Substitutions in a minibinder against a Levilactobacillus brevis DUF5626 protein

The binder covered two exposed strand edges of its target, the DUF5626 domain-containing protein of Levilactobacillus brevis, together with the largely hydrophobic surface between and beside them. All structures were computed, and the effect of each substitution was inferred from the predicted interface rather than measured.

Target sequence: MAHSSALSWSASYTIVTSGNKIKNVSNIKVSTRLGAITKKYMVKDSASKVTLHLTRSIGAVKYQAALSAHMQKGKLYVTFT

Starting 68-residue binder: DRELREIVRRMRAQLRRFELEVDMSGGRARAVRRFRIRAPSSGRIVDAVLVIEVTRDGDTITITVRLN

Co-folded model of the target and the binder:
């Protein structure tokens, strides 16, 4: 059991854009080596912003994470919290 | 599972908010944040790496976060 951190996990998704607008979100994937992803849902915060919300459980420990994509002024801003 | 709680709590304190502004001229952007976390109860040190990666093919953009 020495190949990866007990904290290891990943998430991804795909957006389709038109100018500063997000037209579609697809291919939402999450994986974890230890524990589970107990909640997974996507929120469209605005026409230009989406956020993937996750709750992760490792043993008795639970915590939340979020991965946002925001199109603004021709640029993409990605925020992880 | 005291050690695990300590590690998660300290990791989350170090990772409060992480933002990447993406210049898509090359079709790919990447940000890396490294952590060293010490668990007080055991003295164990955990090294972790957070990677945000963005790739673009036309109007299709894939966004990935990985914690290793």
């Amino acid at each position: 059991m020495a190949h990866s951190s007990a904290l290891s996990w990943s998430a991804s998704y795909t957006i389709v854009t038109s100018g500063n607008k997000i037209k579609n979100v697809s291919n939402i994937k999450v994986s974890t080596r230890l524990g589970a992803i107990t909640k997974k849902y996507m929120v469209k915060d605005s026409a230009s912003k989406v956020t993937l919300h996750l709750t992760r459980s490792i043993g008795a420990v639970k915590y939340q994470a979020a991965l946002s994509a925001h199109m603004q002024k021709g640029k993409l801003y990605v925020t992880f919290t | 599972d005291r050690e695990l709680r300590e590690i998660v709590r300290r990791m989350r304190a170090q990772l409060r908010r992480f933002e990447l502004e993406v210049d898509m001229s090359g079709g790919r952007a990447r940000a890396v944040r490294r952590f060293r976390i010490r668990a007080p109860s055991s003295g164990r040190i955990v090294d972790a790496v957070l990677v945000i990666e963005v790739t673009r093919d036309g109007d299709t953009i894939t966004i990935t976060v990985r914690l290793n």

Binder strand 1 paired with the target edge from Leu76 to Phe80, and strand 4 with the edge from Trp9 to Ile15. The binder's helix lay against target Leu7, Ile58, Val61 and Tyr63. Each round was compared with the best design so far, called the parent sequence, and only beneficial sets of substitutions were carried forward.

1. V65M and L67I were predicted to be beneficial and entered the parent sequence. Both strand 4 residues kept their backbone hydrogen bonds. Met65 packed against target Ser10 instead of Ala11, retaining target Trp9, Leu67 and Phe80, while Ile67 added target Phe80. The pair may have filled this hydrophobic surface better, but their effects were not separated.

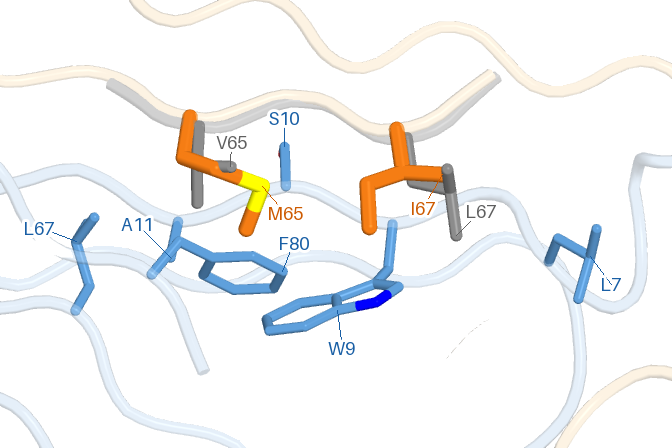
V65M and L67I, with old side chains in gray, new ones in orange, and target residues including Trp9, Leu67 and Phe80 in blue. Only one of the repeated predictions is pictured each time, with dashes for its possible hydrogen bonds; only those that persist from model to model count as bonds in the text.

2. I7F and L50F left predicted affinity about unchanged. In the helix, Phe7 reached beyond target Leu7 to His3 and Ala6. On strand 3, Phe50 met target Phe80 as leucine had, while binder Ile67 lost that contact. The wider reach brought no net advantage.

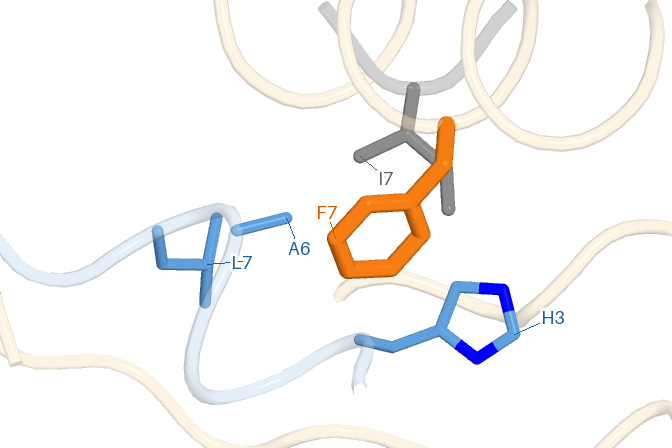
I7F beside target His3, Ala6 and Leu7.

3. With R5I, V54W and M65F, predicted affinity was lower. Helix residue 5 still touched target Val61, but Trp54 on strand 3 lost valine's contact with target Leu76. Phe65 shifted from target Trp9, Ser10 and Phe80 toward Tyr13 and Val78. Either aromatic ring may have been too bulky for its site.

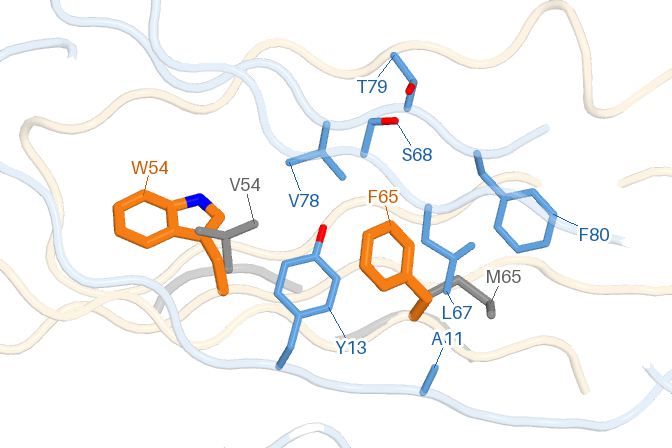
M65F and V54W with target Tyr13, Leu67, Val78 and Phe80.

4. E21K and M24E were predicted to be neutral. On strand 1, a salt bridge to target Lys75 gave way to two neighboring positive charges. Loop residue 24 traded packing against target Leu76 for a backbone hydrogen bond to Gly74. The salt bridge seemed dispensable, unless the new bond offset its loss.

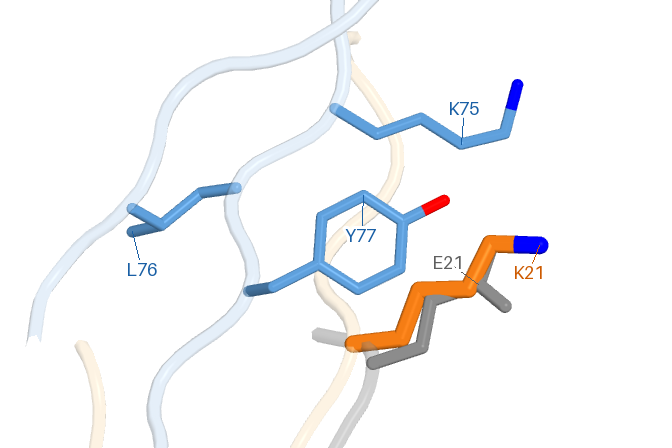
E21K near target Lys75, Leu76 and Tyr77.

5. D47M and I61V made little difference to predicted affinity. Met47 on strand 3 only grazed target Ser4, where aspartate had made no stable contact. On strand 4, the smaller Val61 preserved both packing and backbone pairing with target Ile15, which may explain the tolerance.

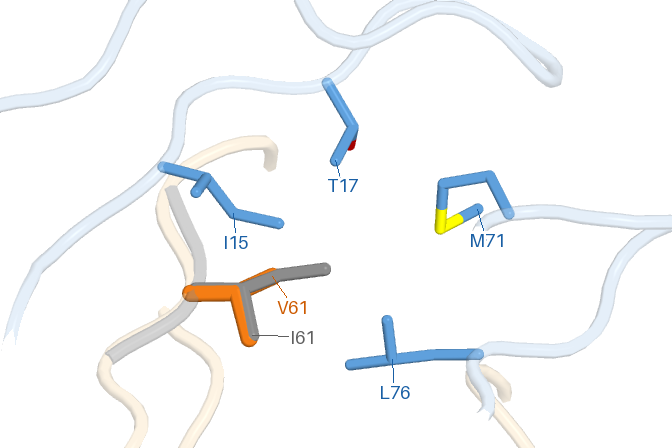
I61V with target Ile15, Thr17, Met71 and Leu76.

6. R17A, E21R and I67V were together predicted to be neutral. Loop residue 17 loosened its contact with target Thr81, and Arg21 lost the salt bridge but stayed against target Tyr77. Val67 kept target Leu7 and Trp9 without reaching Phe80, suggesting that this last contact mattered little.

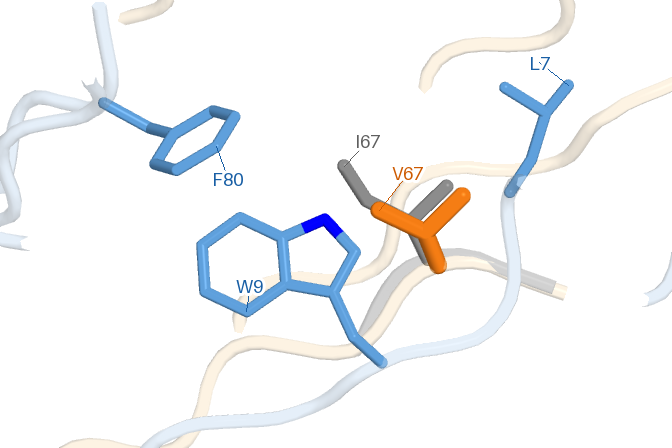
I67V beside target Leu7, Trp9 and Phe80.

7. After E21Q and I61F, the design was about as likely to bind, by the model. Gln21 replaced the salt bridge with a hydrogen bond to target Tyr77. Phe61 extended from target Ile15 to Thr17 and Leu76, while binder Asp59 stopped packing against target Thr17. Gains and losses may have balanced.

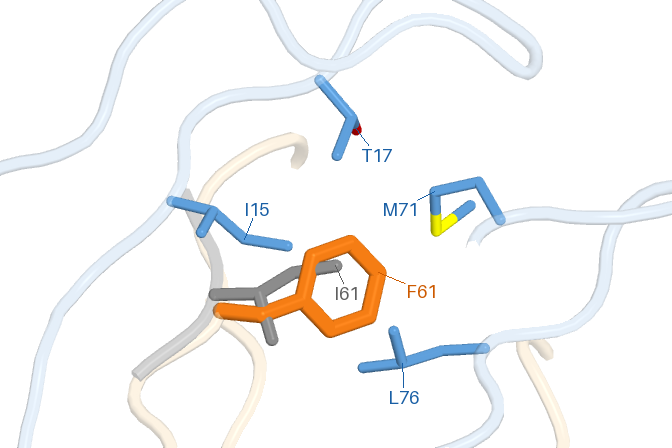
I61F with target Ile15, Thr17 and Leu76.

8. L4E and M65V were predicted to be deleterious. Helix residue 4 left target Ile58 and Val61 for Leu34, and binder Arg12 lost its hydrogen bond to the backbone of target Gln64. Val65 resumed its original contacts. A carboxylate probably suited the nonpolar patch poorly, although removing methionine may also have contributed.

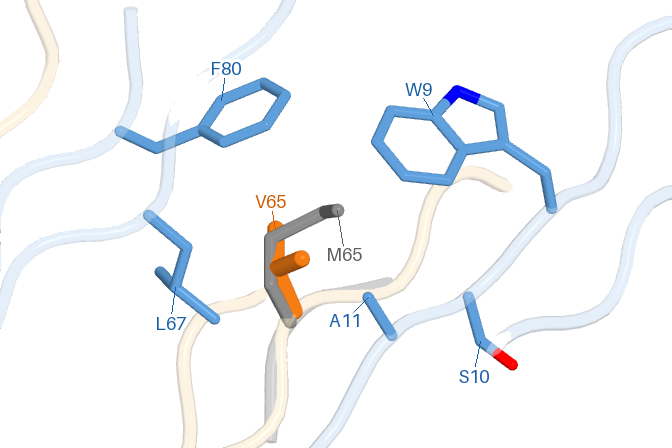
M65V among target Trp9, Ser10, Ala11, Leu67 and Phe80.

9. F18V and I61W gave a predicted affinity similar to that of the parent sequence. Val18 on strand 1 maintained the backbone bond to target Phe80. Trp61 kept target Ile15, added Leu76, and both packed against and hydrogen-bonded to Thr17, while binder Thr62 lost its bond to target Thr14. Position 61 thus accepted hydrophobic residues of very different sizes.

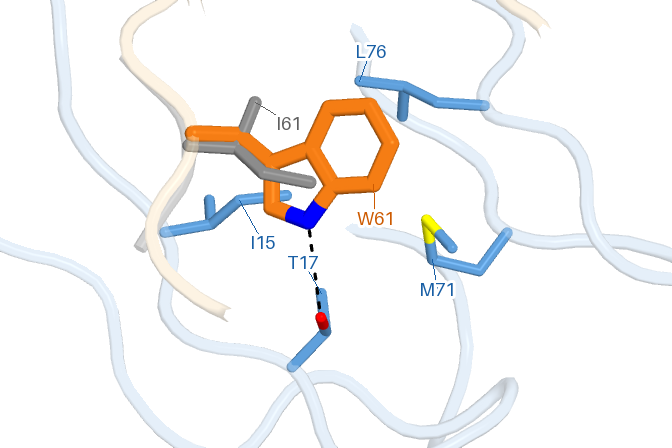
I61W near target Ile15, Thr17 and Leu76.

10. L15N and E19F made the design less likely to bind, by the model. Helix residue 15 exchanged packing against target Phe80 for a hydrogen bond to its backbone. On strand 1, Phe19 rested on target Thr79, which glutamate had only brushed. Losing nonpolar cover over the target's aromatic ring was a plausible cause.

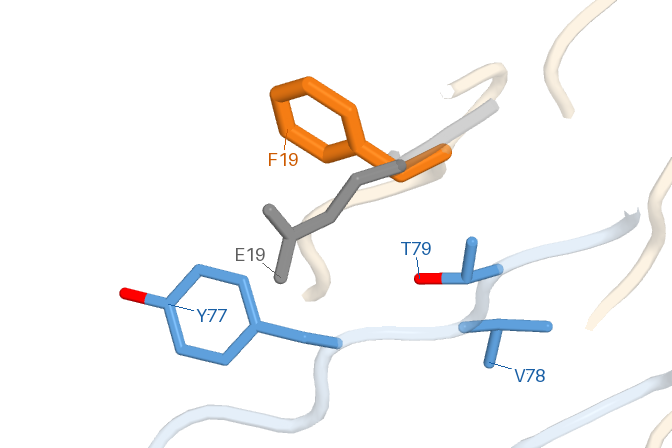
E19F beside target Tyr77, Val78 and Thr79.

11. R5K and I37L were predicted to be neutral. Lys5 lay against target Val61 as arginine had, and residue 37 on strand 2 remained at the fringe of target Leu7. Both substitutions conserved side-chain character.

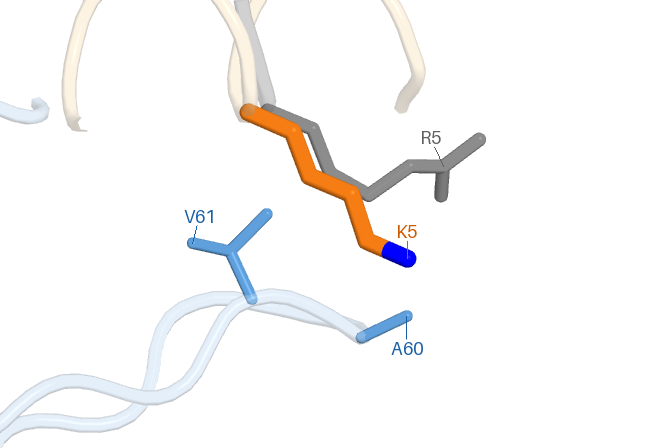
R5K with target Ala60 and Val61.

12. L20P, G27P and M65V lowered predicted affinity. Pro20, lacking an amide hydrogen, lost the backbone bond to target Val78, and the neighboring bond from binder Phe18 to target Phe80 also disappeared. Loop residue 27 stayed off the interface, while Val65 packed only against target Leu67. Disrupted pairing of strand 1 probably contributed.

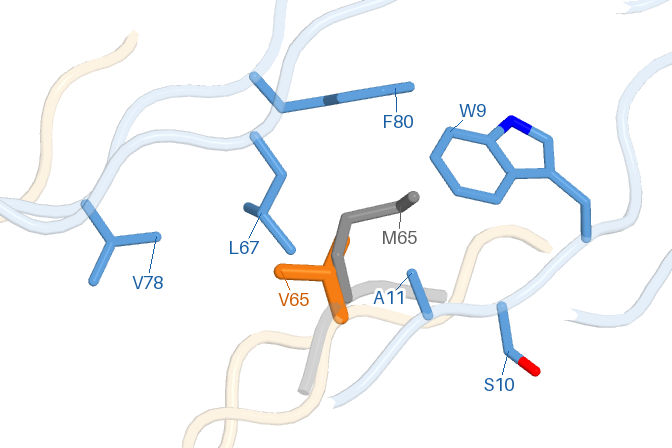
M65V with target Trp9, Leu67, Val78 and Phe80.

13. R12Y, R16Q and F18Q were predicted to be deleterious. Tyr12 retained target Tyr63 but lost the bond to Gln64, loop residue 16 remained peripheral, and Gln18 kept its backbone pairing. Binder Leu4 and Val8 both lost target Val61, suggesting a less favorable seating of the helix.

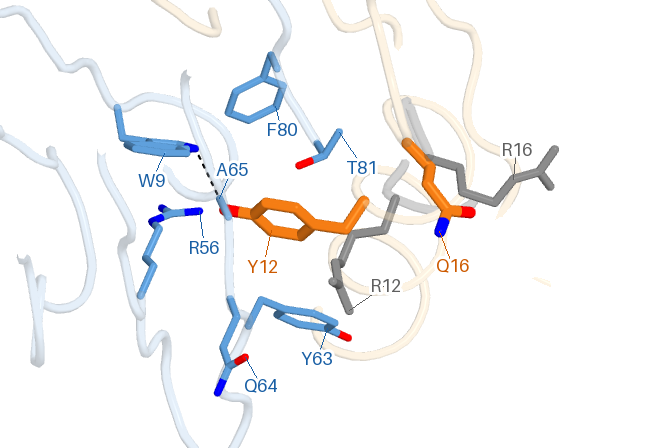
R12Y and R16Q with target Tyr63, Gln64, Phe80 and Thr81.

14. With R17E and L50F, predicted affinity was essentially unchanged. Glu17 gave up target Thr81 and only skimmed Phe80. Phe50 again touched target Phe80 as binder Ile67 withdrew from it. The loop's contact with the end of the target chain appeared expendable.

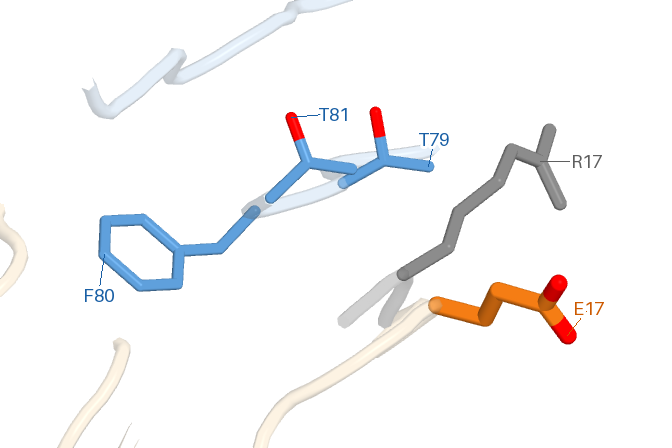
R17E near target Thr79, Phe80 and Thr81.

15. R44H and I52K, both on strand 3, were predicted to be strongly deleterious. Residue 44 lost only glancing contacts with target Ala2 and His3. Lys52 no longer packed against target Val78, and the backbone bond from binder Phe18 to target Phe80 was lost. A charge introduced at this hydrophobic site was the likelier cause.

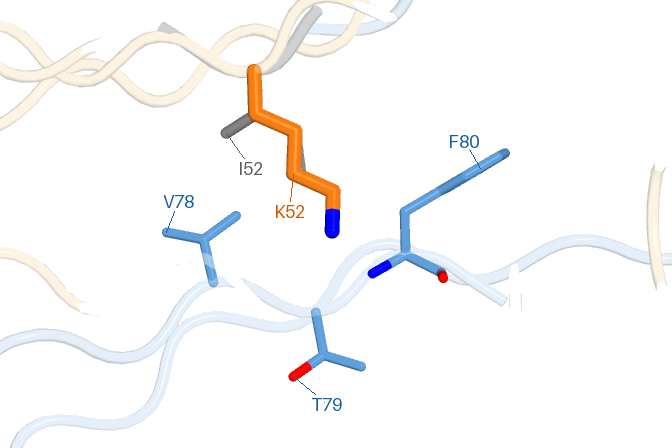
I52K beside target Val78, Thr79 and Phe80.

16. R12Q and F18V were predicted to be neutral. Gln12 stayed against target Tyr63 without bonding to Gln64, and Val18 remained paired with target Phe80. Loss of the arginine's hydrogen bond was therefore unlikely to explain round 13 by itself.

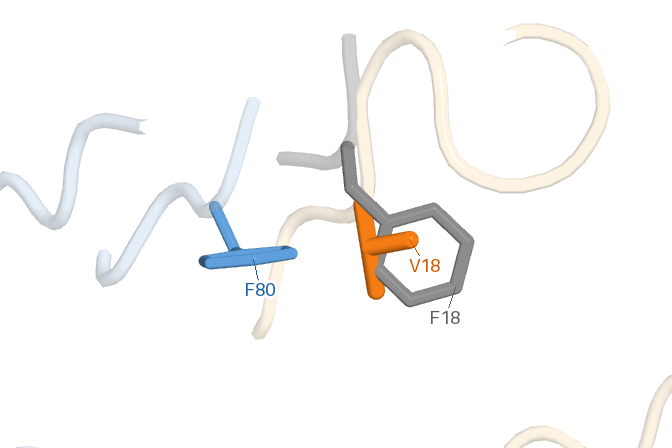
F18V with target Phe80.

17. V8R, F18N and L20E left the design less likely to bind, by the model. In the helix, Arg8 kept target Tyr63 but lost Val61. Asn18 and Glu20 lost their backbone bonds to target Phe80 and Val78, respectively. The original nonpolar side chains may have held the helix and strand in position.

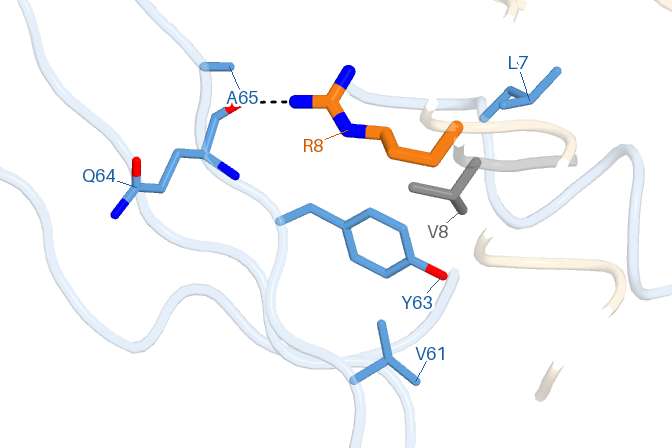
V8R near target Leu7, Val61 and Tyr63.

18. R9D, R17G and L50F gave higher predicted affinity and were retained. Helix residue 9 made no stable target contact before or after, Gly17 gave up target Thr81, and Phe50 kept target Phe80. Elsewhere, binder Arg5 gained a hydrogen bond to the backbone of target Ala60, Leu4 met target His3, and Glu19 met target Tyr77. L50F had appeared in two neutral rounds, and contacts at the substituted sites did not explain the gain.

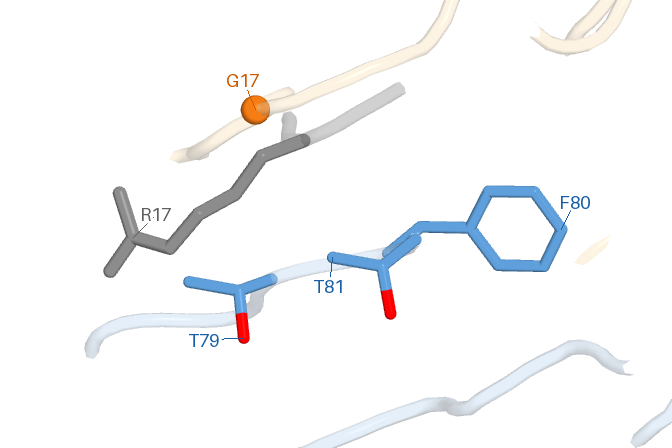
R17G with target Thr79, Phe80 and Thr81.

The best design overall combined V65M and L67I from round 1 with R9D, R17G and L50F from round 18. Its interface was modelled with confidence, and its predicted affinity was higher than that of the starting binder.

Final sequence: DRELREIVDRMRAQLRGFELEVDMSGGRARAVRRFRIRAPSSGRIVDAVFVIEVTRDGDTITITMRIN

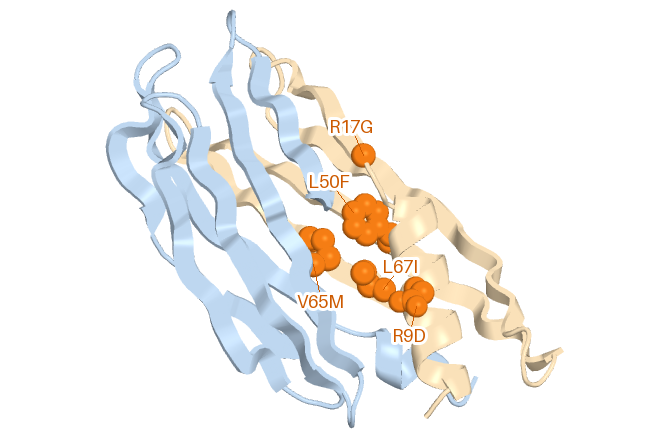
The final complex, with the target in pale blue, the binder in pale orange, and side chains that differ from the start as orange spheres.

Overall, the predictions favored a binder that paired with both target edges: residues 18, 20 and 22 with target Phe80, Val78 and Leu76, and residues 61, 63, 65 and 67 with target Ile15, Tyr13, Ala11 and Trp9. Between these edges they favored hydrophobic side chains, with methionine at binder position 65, an aliphatic residue at 67, Ile52 against target Val78, and Leu15 and leucine or phenylalanine at 50 against target Phe80. Nonpolar Leu4 and Val8 seated the binder's helix around target Val61. Binder positions 17 and 21 tolerated either charge, position 61 accepted valine through tryptophan, and position 18 accepted valine as well as phenylalanine.

The predictions disfavored charged or polar residues at binder positions 4, 8, 15, 18, 20 and especially 52, proline within strand 1, and the combination of Trp54 and Phe65. Because substitutions were always tested in groups, these assignments remained inferences. Preserving backbone pairing and the hydrophobic packing behind it appeared to matter more than adding contacts at the rim.